Client: The target is Tail Collar domain protein.

Target sequence: MDPLLGDIELFAFDFAPRHWMPCEGQTLSTATYQTLFSLIGITFGGNGITTFCLPDLRNALPMQGMGMHYCIAVEGIYPSRY

Starting antibody Fv: VH: QLQLQESGPGLVKPSETLTLTCTVSGGSISTDGVAWVWIRQPPGKGLEWIGHIRYIGFTLYNPSLKSRVTVSVDTSKNQFSLKLNSVAATDTALYYCARMKVTDDSPWFDIWGQGTLVTVSS VL: QSALTQPASVSGSPGQSITISCTGTSSKVMKNNYVSWYQQHPGKAPELMIYKVSKRASGVSDRFSGSKSGNTASLTISGLQAEDEADYYCSSIATGTGVVFGGGTKLTVL

Backbone model:
Amino acid sequence: MDPLLGDIELFAFDFAPRHWMPCEGQTLSTATYQTLFSLIGITFGGNGITTFCLPDLRNALPMQGMGMHYCIAVEGIYPSRY
Amino acid sequence: QLQLQESGPGLVKPSETLTLTCTVSGGSISTDGVAWVWIRQPPGKGLEWIGHIRYIGFTLYNPSLKSRVTVSVDTSKNQFSLKLNSVAATDTALYYCARMKVTDDSPWFDIWGQGTLVTVSS
Amino acid sequence: QSALTQPASVSGSPGQSITISCTGTSSKVMKNNYVSWYQQHPGKAPELMIYKVSKRASGVSDRFSGSKSGNTASLTISGLQAEDEADYYCSSIATGTGVVFGGGTKLTVL
Repeated sequence: MDPLLGDIELFAFDFAPRHWMPCEGQTLSTATYQTLFSLIGITFGGNGITTFCLPDLRNALPMQGMGMHYCIAVEGIYPSRY
Repeated sequence: QLQLQESGPGLVKPSETLTLTCTVSGGSISTDGVAWVWIRQPPGKGLEWIGHIRYIGFTLYNPSLKSRVTVSVDTSKNQFSLKLNSVAATDTALYYCARMKVTDDSPWFDIWGQGTLVTVSS
Repeated sequence: QSALTQPASVSGSPGQSITISCTGTSSKVMKNNYVSWYQQHPGKAPELMIYKVSKRASGVSDRFSGSKSGNTASLTISGLQAEDEADYYCSSIATGTGVVFGGGTKLTVL
């Protein structure tokens, strides 16, 4: 089952599953990730033309992290407003 | 071949709203990897980016104009539009619509309209 | 003031080579961004000549070449011809502003 695009989950394993990326503030292409860009824009950085950024949540981990990782779905089902 | 054509009034009174439309022909406005752009050129002066829209609705505007500008798209008419509120004499310019290619590391404007002169005068 | 600085004018004689510079006024311009160049003849719309620093647009003569070093991009026109007389603009991205154009360079062929 595909994730909701832009969903953020805390995973207990050390990799990002297919369709996900770790939330580490990475710079992404607006051309490659156009649909995700339409949802989050430049809220977390980027120039808004060729680049935007993912959130950096490495310092937001609960319970001292414990080997867990926040990831964001960079592909998936478009979330509807209504 | 894809072509762009500006249309709208040539004369607008101060404090009123300038509205321009760009018609896209020979191709679809609903295209990934591009943005639809407004650029202006005051008489005898250089080019100024006003703003642009991707067909999915994402807009970006020049900060110097952002409070007064709206760019929109009508995919059913294959058109995009500029609204510039509260115009003044300094808004007198040749207005171009253009297509911007948006790739991983560089934008460029590969297709331009002919331009339409807009004069702001009483 | 533009975030990209170009000389106001450049001149050359037929057959010579000339270079038009485009310099970012801060590290937020040019450093990590590519540049494109546009030619504009009087009364006409701008036309893409060079994109991604050095790539020629379709139909553009190999007399036109582009390069970039640090904060400065250059457009070089070799074998100058009368038809090259036009205004030339560079363009790039400026962080926090968006798309920027240089102020333009008027090329006169003597």

Consultant: Every structure and effect on binding here is computed, so treat each as a plausible estimate and not a measurement.

Client: Numbering sequentially along each chain, what does heavy V102T do?

Consultant: Predicted affinity decreases. Heavy Val102 in CDR-H3 rests against target Thr50. Threonine is similar in size but adds a hydroxyl, which may suit that contact less, though this candidate has no reliable pose to check.

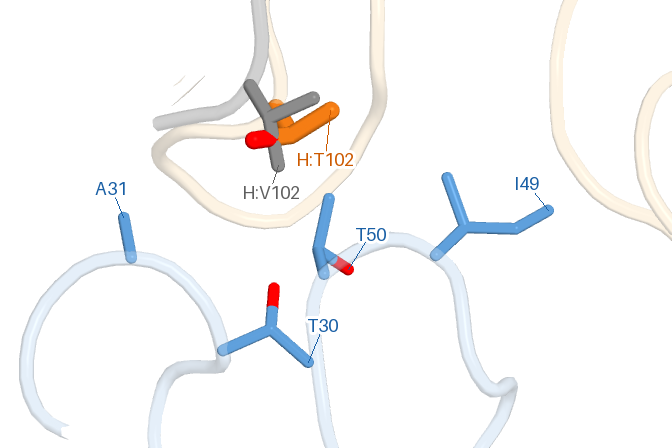
Heavy V102T near target Ile49 and Thr50, with the old side chain gray, the new one orange and target residues blue. Dashes in these pictures mark polar contacts in a single prediction; only those that persist from model to model count as bonds in the text.

Client: And heavy R54K?

Consultant: It is expected to be a weaker binder. Heavy Arg54 in CDR-H2 lies against target Phe37 and hydrogen-bonds to target Thr30 and the Ile49 backbone. Lysine's placement is uncertain, but its single amine probably cannot replace arginine's broad, flat end.

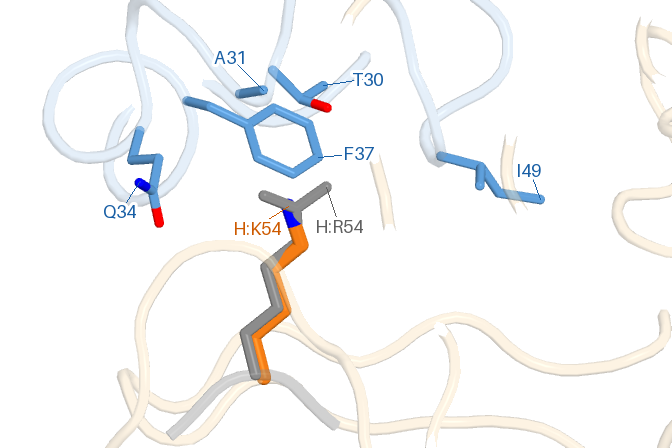
Heavy R54K with target Thr30, Phe37 and Ile49.

Client: What about light V53A?

Consultant: Predicted affinity is about the same. Neither side chain at this CDR-L2 position touches the target consistently. Heavy Met100 gains contact with target Ile49, without evident benefit.

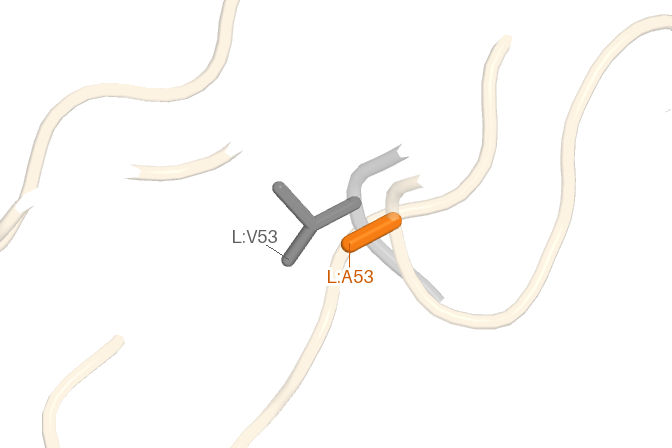
Light V53A, with no target residue close enough to draw.

Client: How does heavy D104Y fare?

Consultant: It is expected to bind much like the parent. In CDR-H3, heavy Asp104 hydrogen-bonds to target Ser29 and Thr32, whereas tyrosine only grazes target Ser29, Ala31 and Thr50. Light Tyr34 gains a hydrogen bond to target Thr50, which may offset the loss.

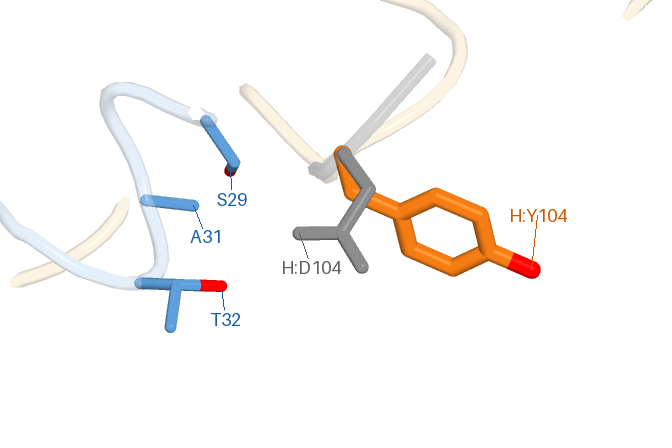
Heavy D104Y with target Ser29, Ala31 and Thr32.

Client: What happens with light G98A?

Consultant: This substitution decreases predicted affinity. Light Gly98 in CDR-L3 just brushes target Ile49, and the alanine candidate has no dependable pose. A methyl group might crowd the loop or restrict its backbone.

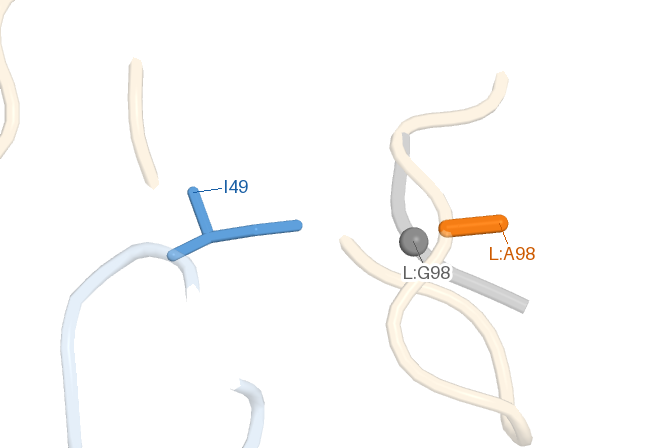
Light G98A beside target Ile49.

Client: And heavy F58E?

Consultant: Predicted affinity decreases sharply. Heavy Phe58 in CDR-H2 sits against target Phe37. The glutamate complex cannot be modelled with confidence, but replacing an aromatic ring with a charge beside a nonpolar residue is probably costly.

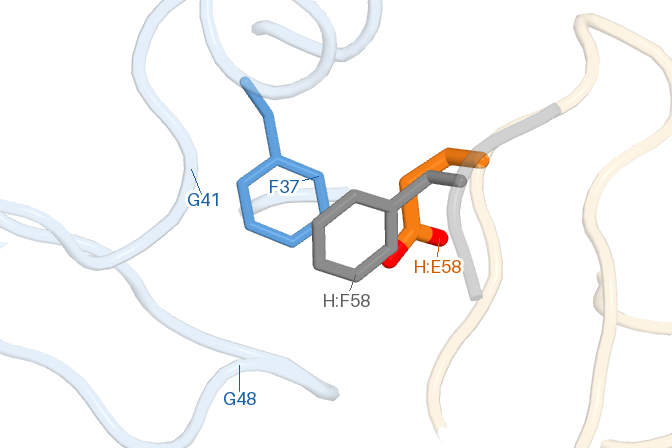
Heavy F58E with target Phe37, Gly41 and Gly48.

Client: What about the opposite charge, heavy F58K?

Consultant: That is also expected to be a weaker binder, again without a trustworthy pose. Since neither charge is tolerated, losing the ring's contact with target Phe37 is the likely shared cause.

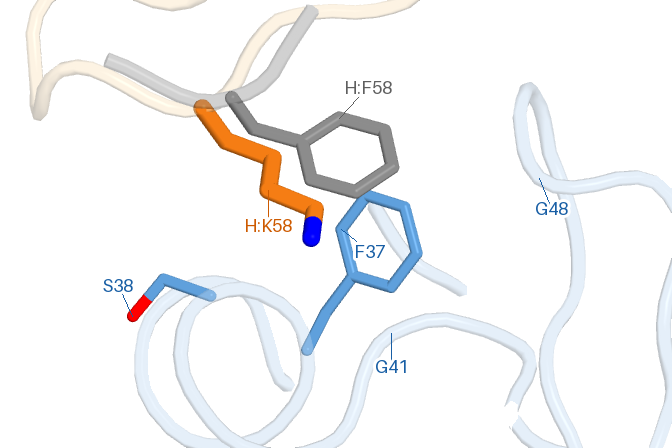
Heavy F58K with target Phe37, Ser38, Gly41 and Gly48.

Client: How does heavy L60N compare?

Consultant: Predicted affinity decreases. Heavy Leu60 in CDR-H2 makes a hydrophobic contact with target Ile49. Polar asparagine is presumably a poorer partner, although its placement remains unclear.

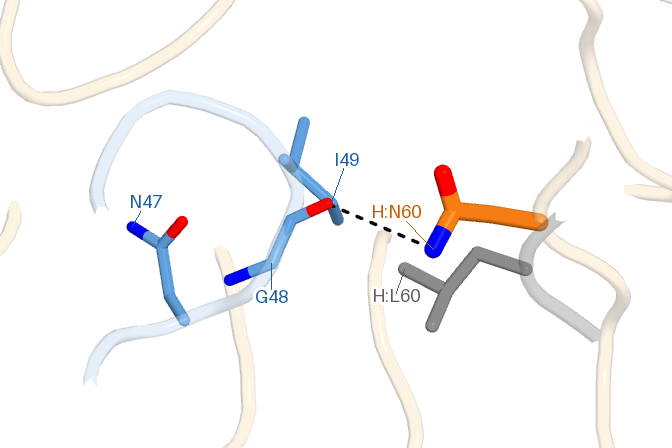
Heavy L60N with target Asn47, Gly48 and Ile49.

Client: What does heavy I56L do?

Consultant: It is expected to be a stronger binder and replaces the starting design as the parent. Both side chains at this CDR-H2 position lean on target Ser38, so the contacts do not explain the gain. Leucine branches farther from the backbone and may fit that helix more comfortably.

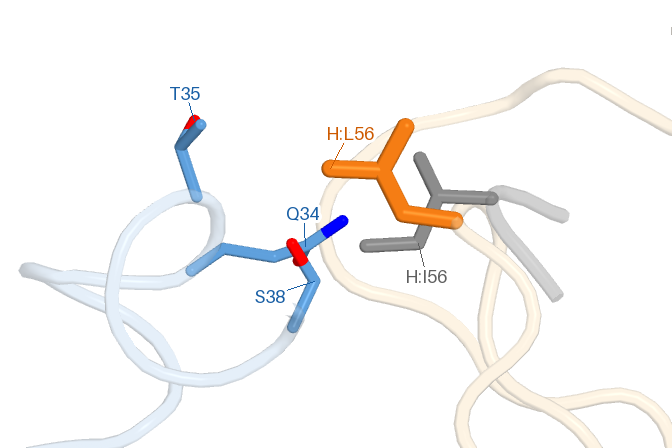
Heavy I56L with target Gln34, Thr35 and Ser38.

Client: And heavy D32L on that parent?

Consultant: Predicted affinity hardly moves, so the parent stays. Heavy Asp32 in CDR-H1 both touches and hydrogen-bonds to target Gln34. Leucine keeps only the packing, suggesting that the bond adds little net benefit.

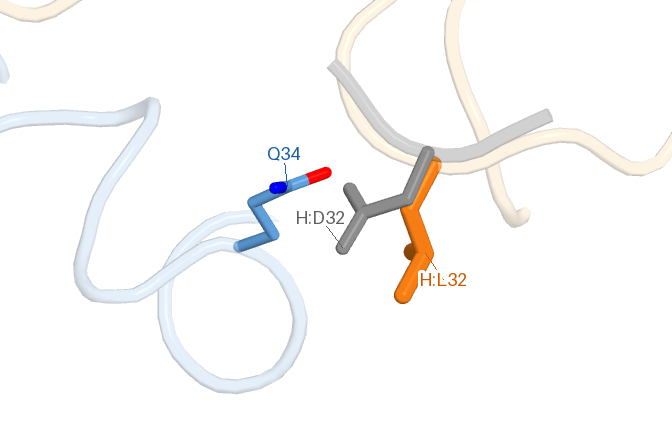
Heavy D32L beside target Gln34.

Client: What about heavy R54F?

Consultant: Predicted affinity increases, and this substitution joins heavy I56L in the parent. Arginine's hydrogen bonds to target Thr30 and the Ile49 backbone disappear, while phenylalanine nestles against target Phe37 and Ile49. Heavy Met100 and Val102 now also reach target Ile49, and heavy His52 hydrogen-bonds to the backbone of target Gly48. This nonpolar patch seems to prefer a plain ring to a charge that must shed water.

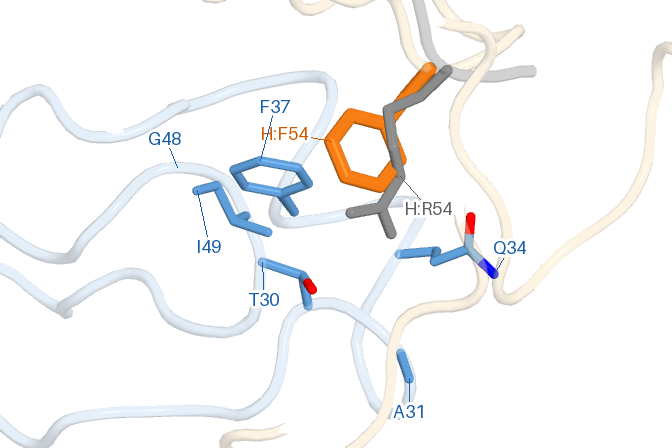
Heavy R54F with target Thr30, Phe37, Gly48 and Ile49.

Client: How does heavy S106A fare?

Consultant: Expected binding is essentially unchanged, and the substitution is not kept. Serine and alanine alike skim target Thr50 from CDR-H3, so the hydroxyl appears dispensable. Heavy Val102 loses its contact with target Ile49 at no apparent cost.

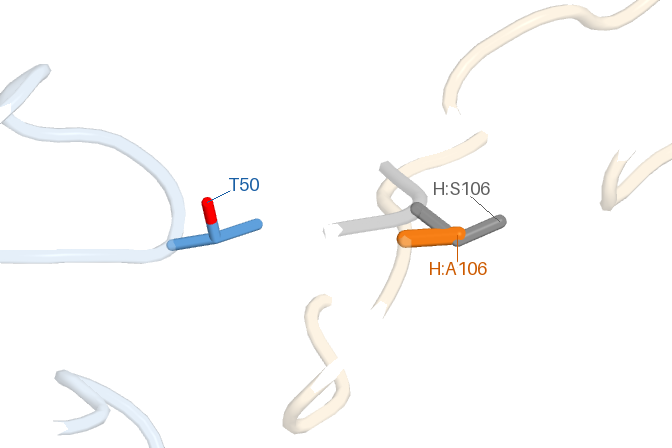
Heavy S106A beside target Thr50.

Client: And heavy F58L?

Consultant: This candidate is expected to be a much weaker binder. In the parent, heavy Phe58 spans target Phe37, Gly41, Ile42 and Gly48. Leucine keeps the first two and adds target Ser38, but loses the others. Hydrogen bonds also vanish between the heavy Gly33 backbone and target Gln34, and between heavy His52 and the target Gly48 backbone. Being hydrophobic is apparently not enough: all the substitutions here point to a need for the broad, flat ring.

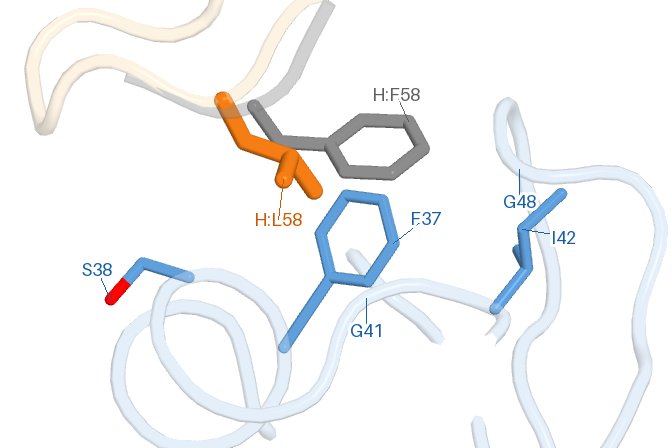
Heavy F58L with target Phe37, Ser38, Gly41, Ile42 and Gly48.

Client: What happens with light V35L?

Consultant: Predicted affinity increases, making this the parent. Neither valine nor leucine at this CDR-L1 position has a lasting target contact. However, neighboring light Tyr34 gains a hydrogen bond to target Thr50, and light Ile93 gains contact with target Asn47. The effect is probably indirect, with the larger side chain adjusting how the light-chain loops sit.

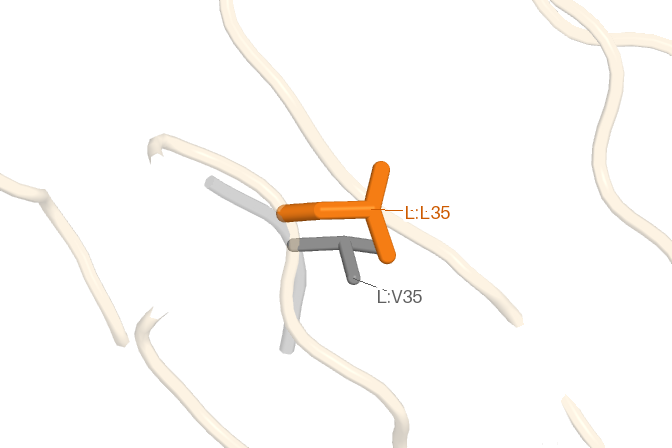
Light V35L, with no target residue near enough to show.

Client: What about heavy F54W?

Consultant: There is a large decrease in predicted affinity. Tryptophan keeps phenylalanine's contact with target Phe37 but trades target Ile49 for Thr30. Heavy His52 loses its bond to target Gly48, heavy Val102 leaves target Ile49, and light Ile93 leaves target Asn47. Heavy Asp104 gains hydrogen bonds to target Ser29 and Thr32, and light Tyr34 settles against target Thr50, but these do not compensate. The bulkier ring may disturb the fit around the target's Ile49 loop.

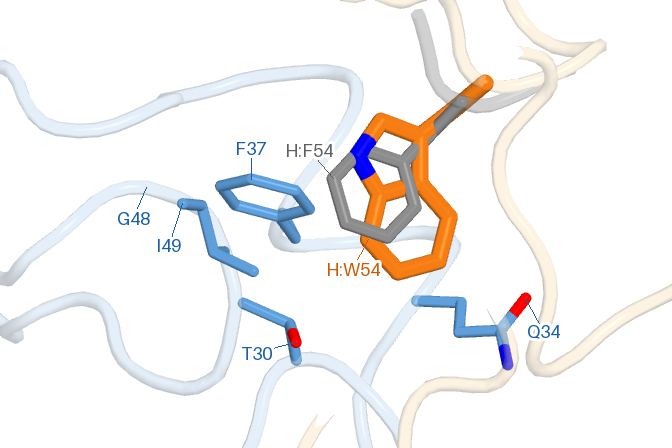
Heavy F54W with target Thr30, Phe37, Gly48 and Ile49.

Client: How does heavy D32L do in the current parent?

Consultant: Predicted affinity again holds steady, so aspartate stays. Leucine still touches target Gln34 without the hydrogen bond, and heavy Phe54 picks up a contact with that same residue. Packing seems sufficient here in either background.

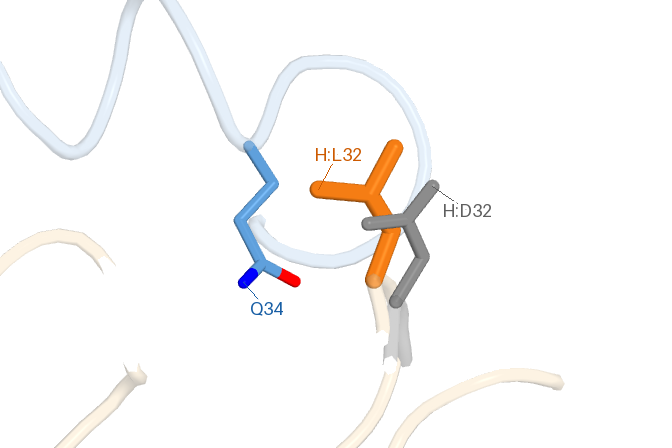
Heavy D32L next to target Gln34.

Client: And light I93Y?

Consultant: It is expected to be a far weaker binder. Both side chains at this CDR-L3 position meet target Asn47 and Ile49, so the contacts leave the drop unexplained. A long, rigid tyrosine may fit this loop less well than compact isoleucine.

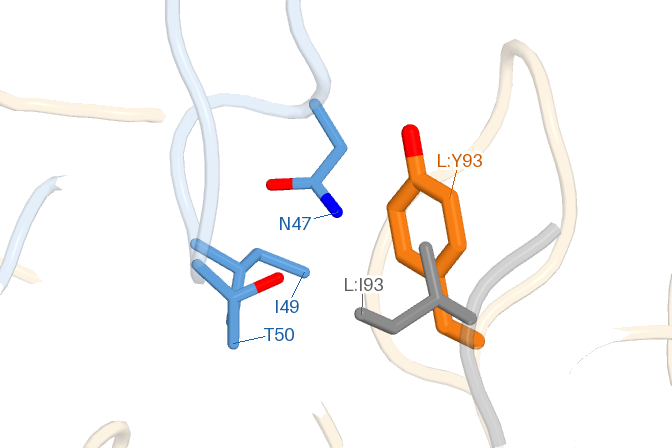
Light I93Y with target Asn47, Ile49 and Thr50.

Client: What does heavy F54Y do?

Consultant: Predicted affinity decreases. Tyrosine stays against target Phe37 but exchanges packing with target Ile49 for a hydrogen bond to its backbone. Heavy His52 loses its bond to target Gly48, and heavy Val102 its contact with target Ile49. Accommodating the hydroxyl seems to cost more than the new bond returns.

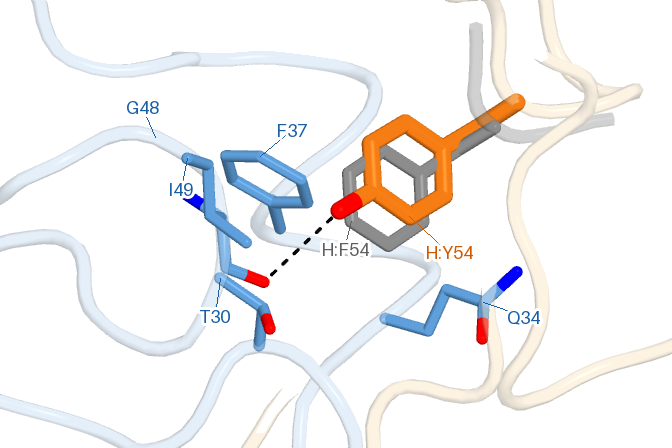
Heavy F54Y with target Phe37, Gly48 and Ile49.

Client: Which candidate ranks highest overall?

Consultant: The one carrying heavy R54F+I56L and light V35L. It is expected to be a much stronger binder than the starting design, with moderate confidence in its modelled interface.

Its sequence is: VH: QLQLQESGPGLVKPSETLTLTCTVSGGSISTDGVAWVWIRQPPGKGLEWIGHIFYLGFTLYNPSLKSRVTVSVDTSKNQFSLKLNSVAATDTALYYCARMKVTDDSPWFDIWGQGTLVTVSS VL: QSALTQPASVSGSPGQSITISCTGTSSKVMKNNYLSWYQQHPGKAPELMIYKVSKRASGVSDRFSGSKSGNTASLTISGLQAEDEADYYCSSIATGTGVVFGGGTKLTVL

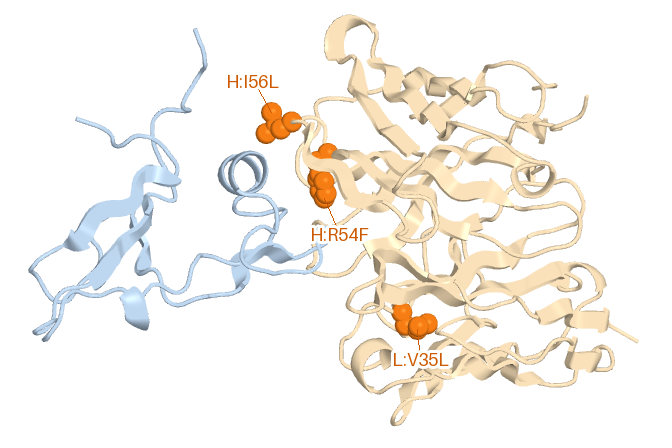
The whole final complex, with the target pale blue, the binder pale orange and the side chains from heavy R54F+I56L and light V35L as orange spheres.

Client: So what does this target want from a binder?

Consultant: The predictions favor closely fitted nonpolar side chains around target Phe37 and Ile49. Phenylalanine is the best residue tried at heavy 54, where it bridges both, and at heavy 58, where it covers target Phe37 and the nearby loop. Leucine is favored at heavy 56, against target Ser38, and at light 35, where it seems to act indirectly.

Heavy His52, Leu60, Met100, Val102 and Pro107 and light Ile93 surround target Ile49. Hydrogen bonds complete the modelled interface: heavy His52 to the target Gly48 backbone, light Tyr34 to target Thr50, heavy Asp105 to target Ser29, and heavy Asp32 to target Gln34. Heavy 32, 104 and 106 and light 53 tolerate the substitutions tried.

The predictions argue against charges or leucine at heavy 58, polar replacements at heavy 60 and 102, and extra bulk at light 93 and 98. At heavy 54, they disfavor a positive charge or a ring larger than phenylalanine's, even when it offers an extra hydrogen bond.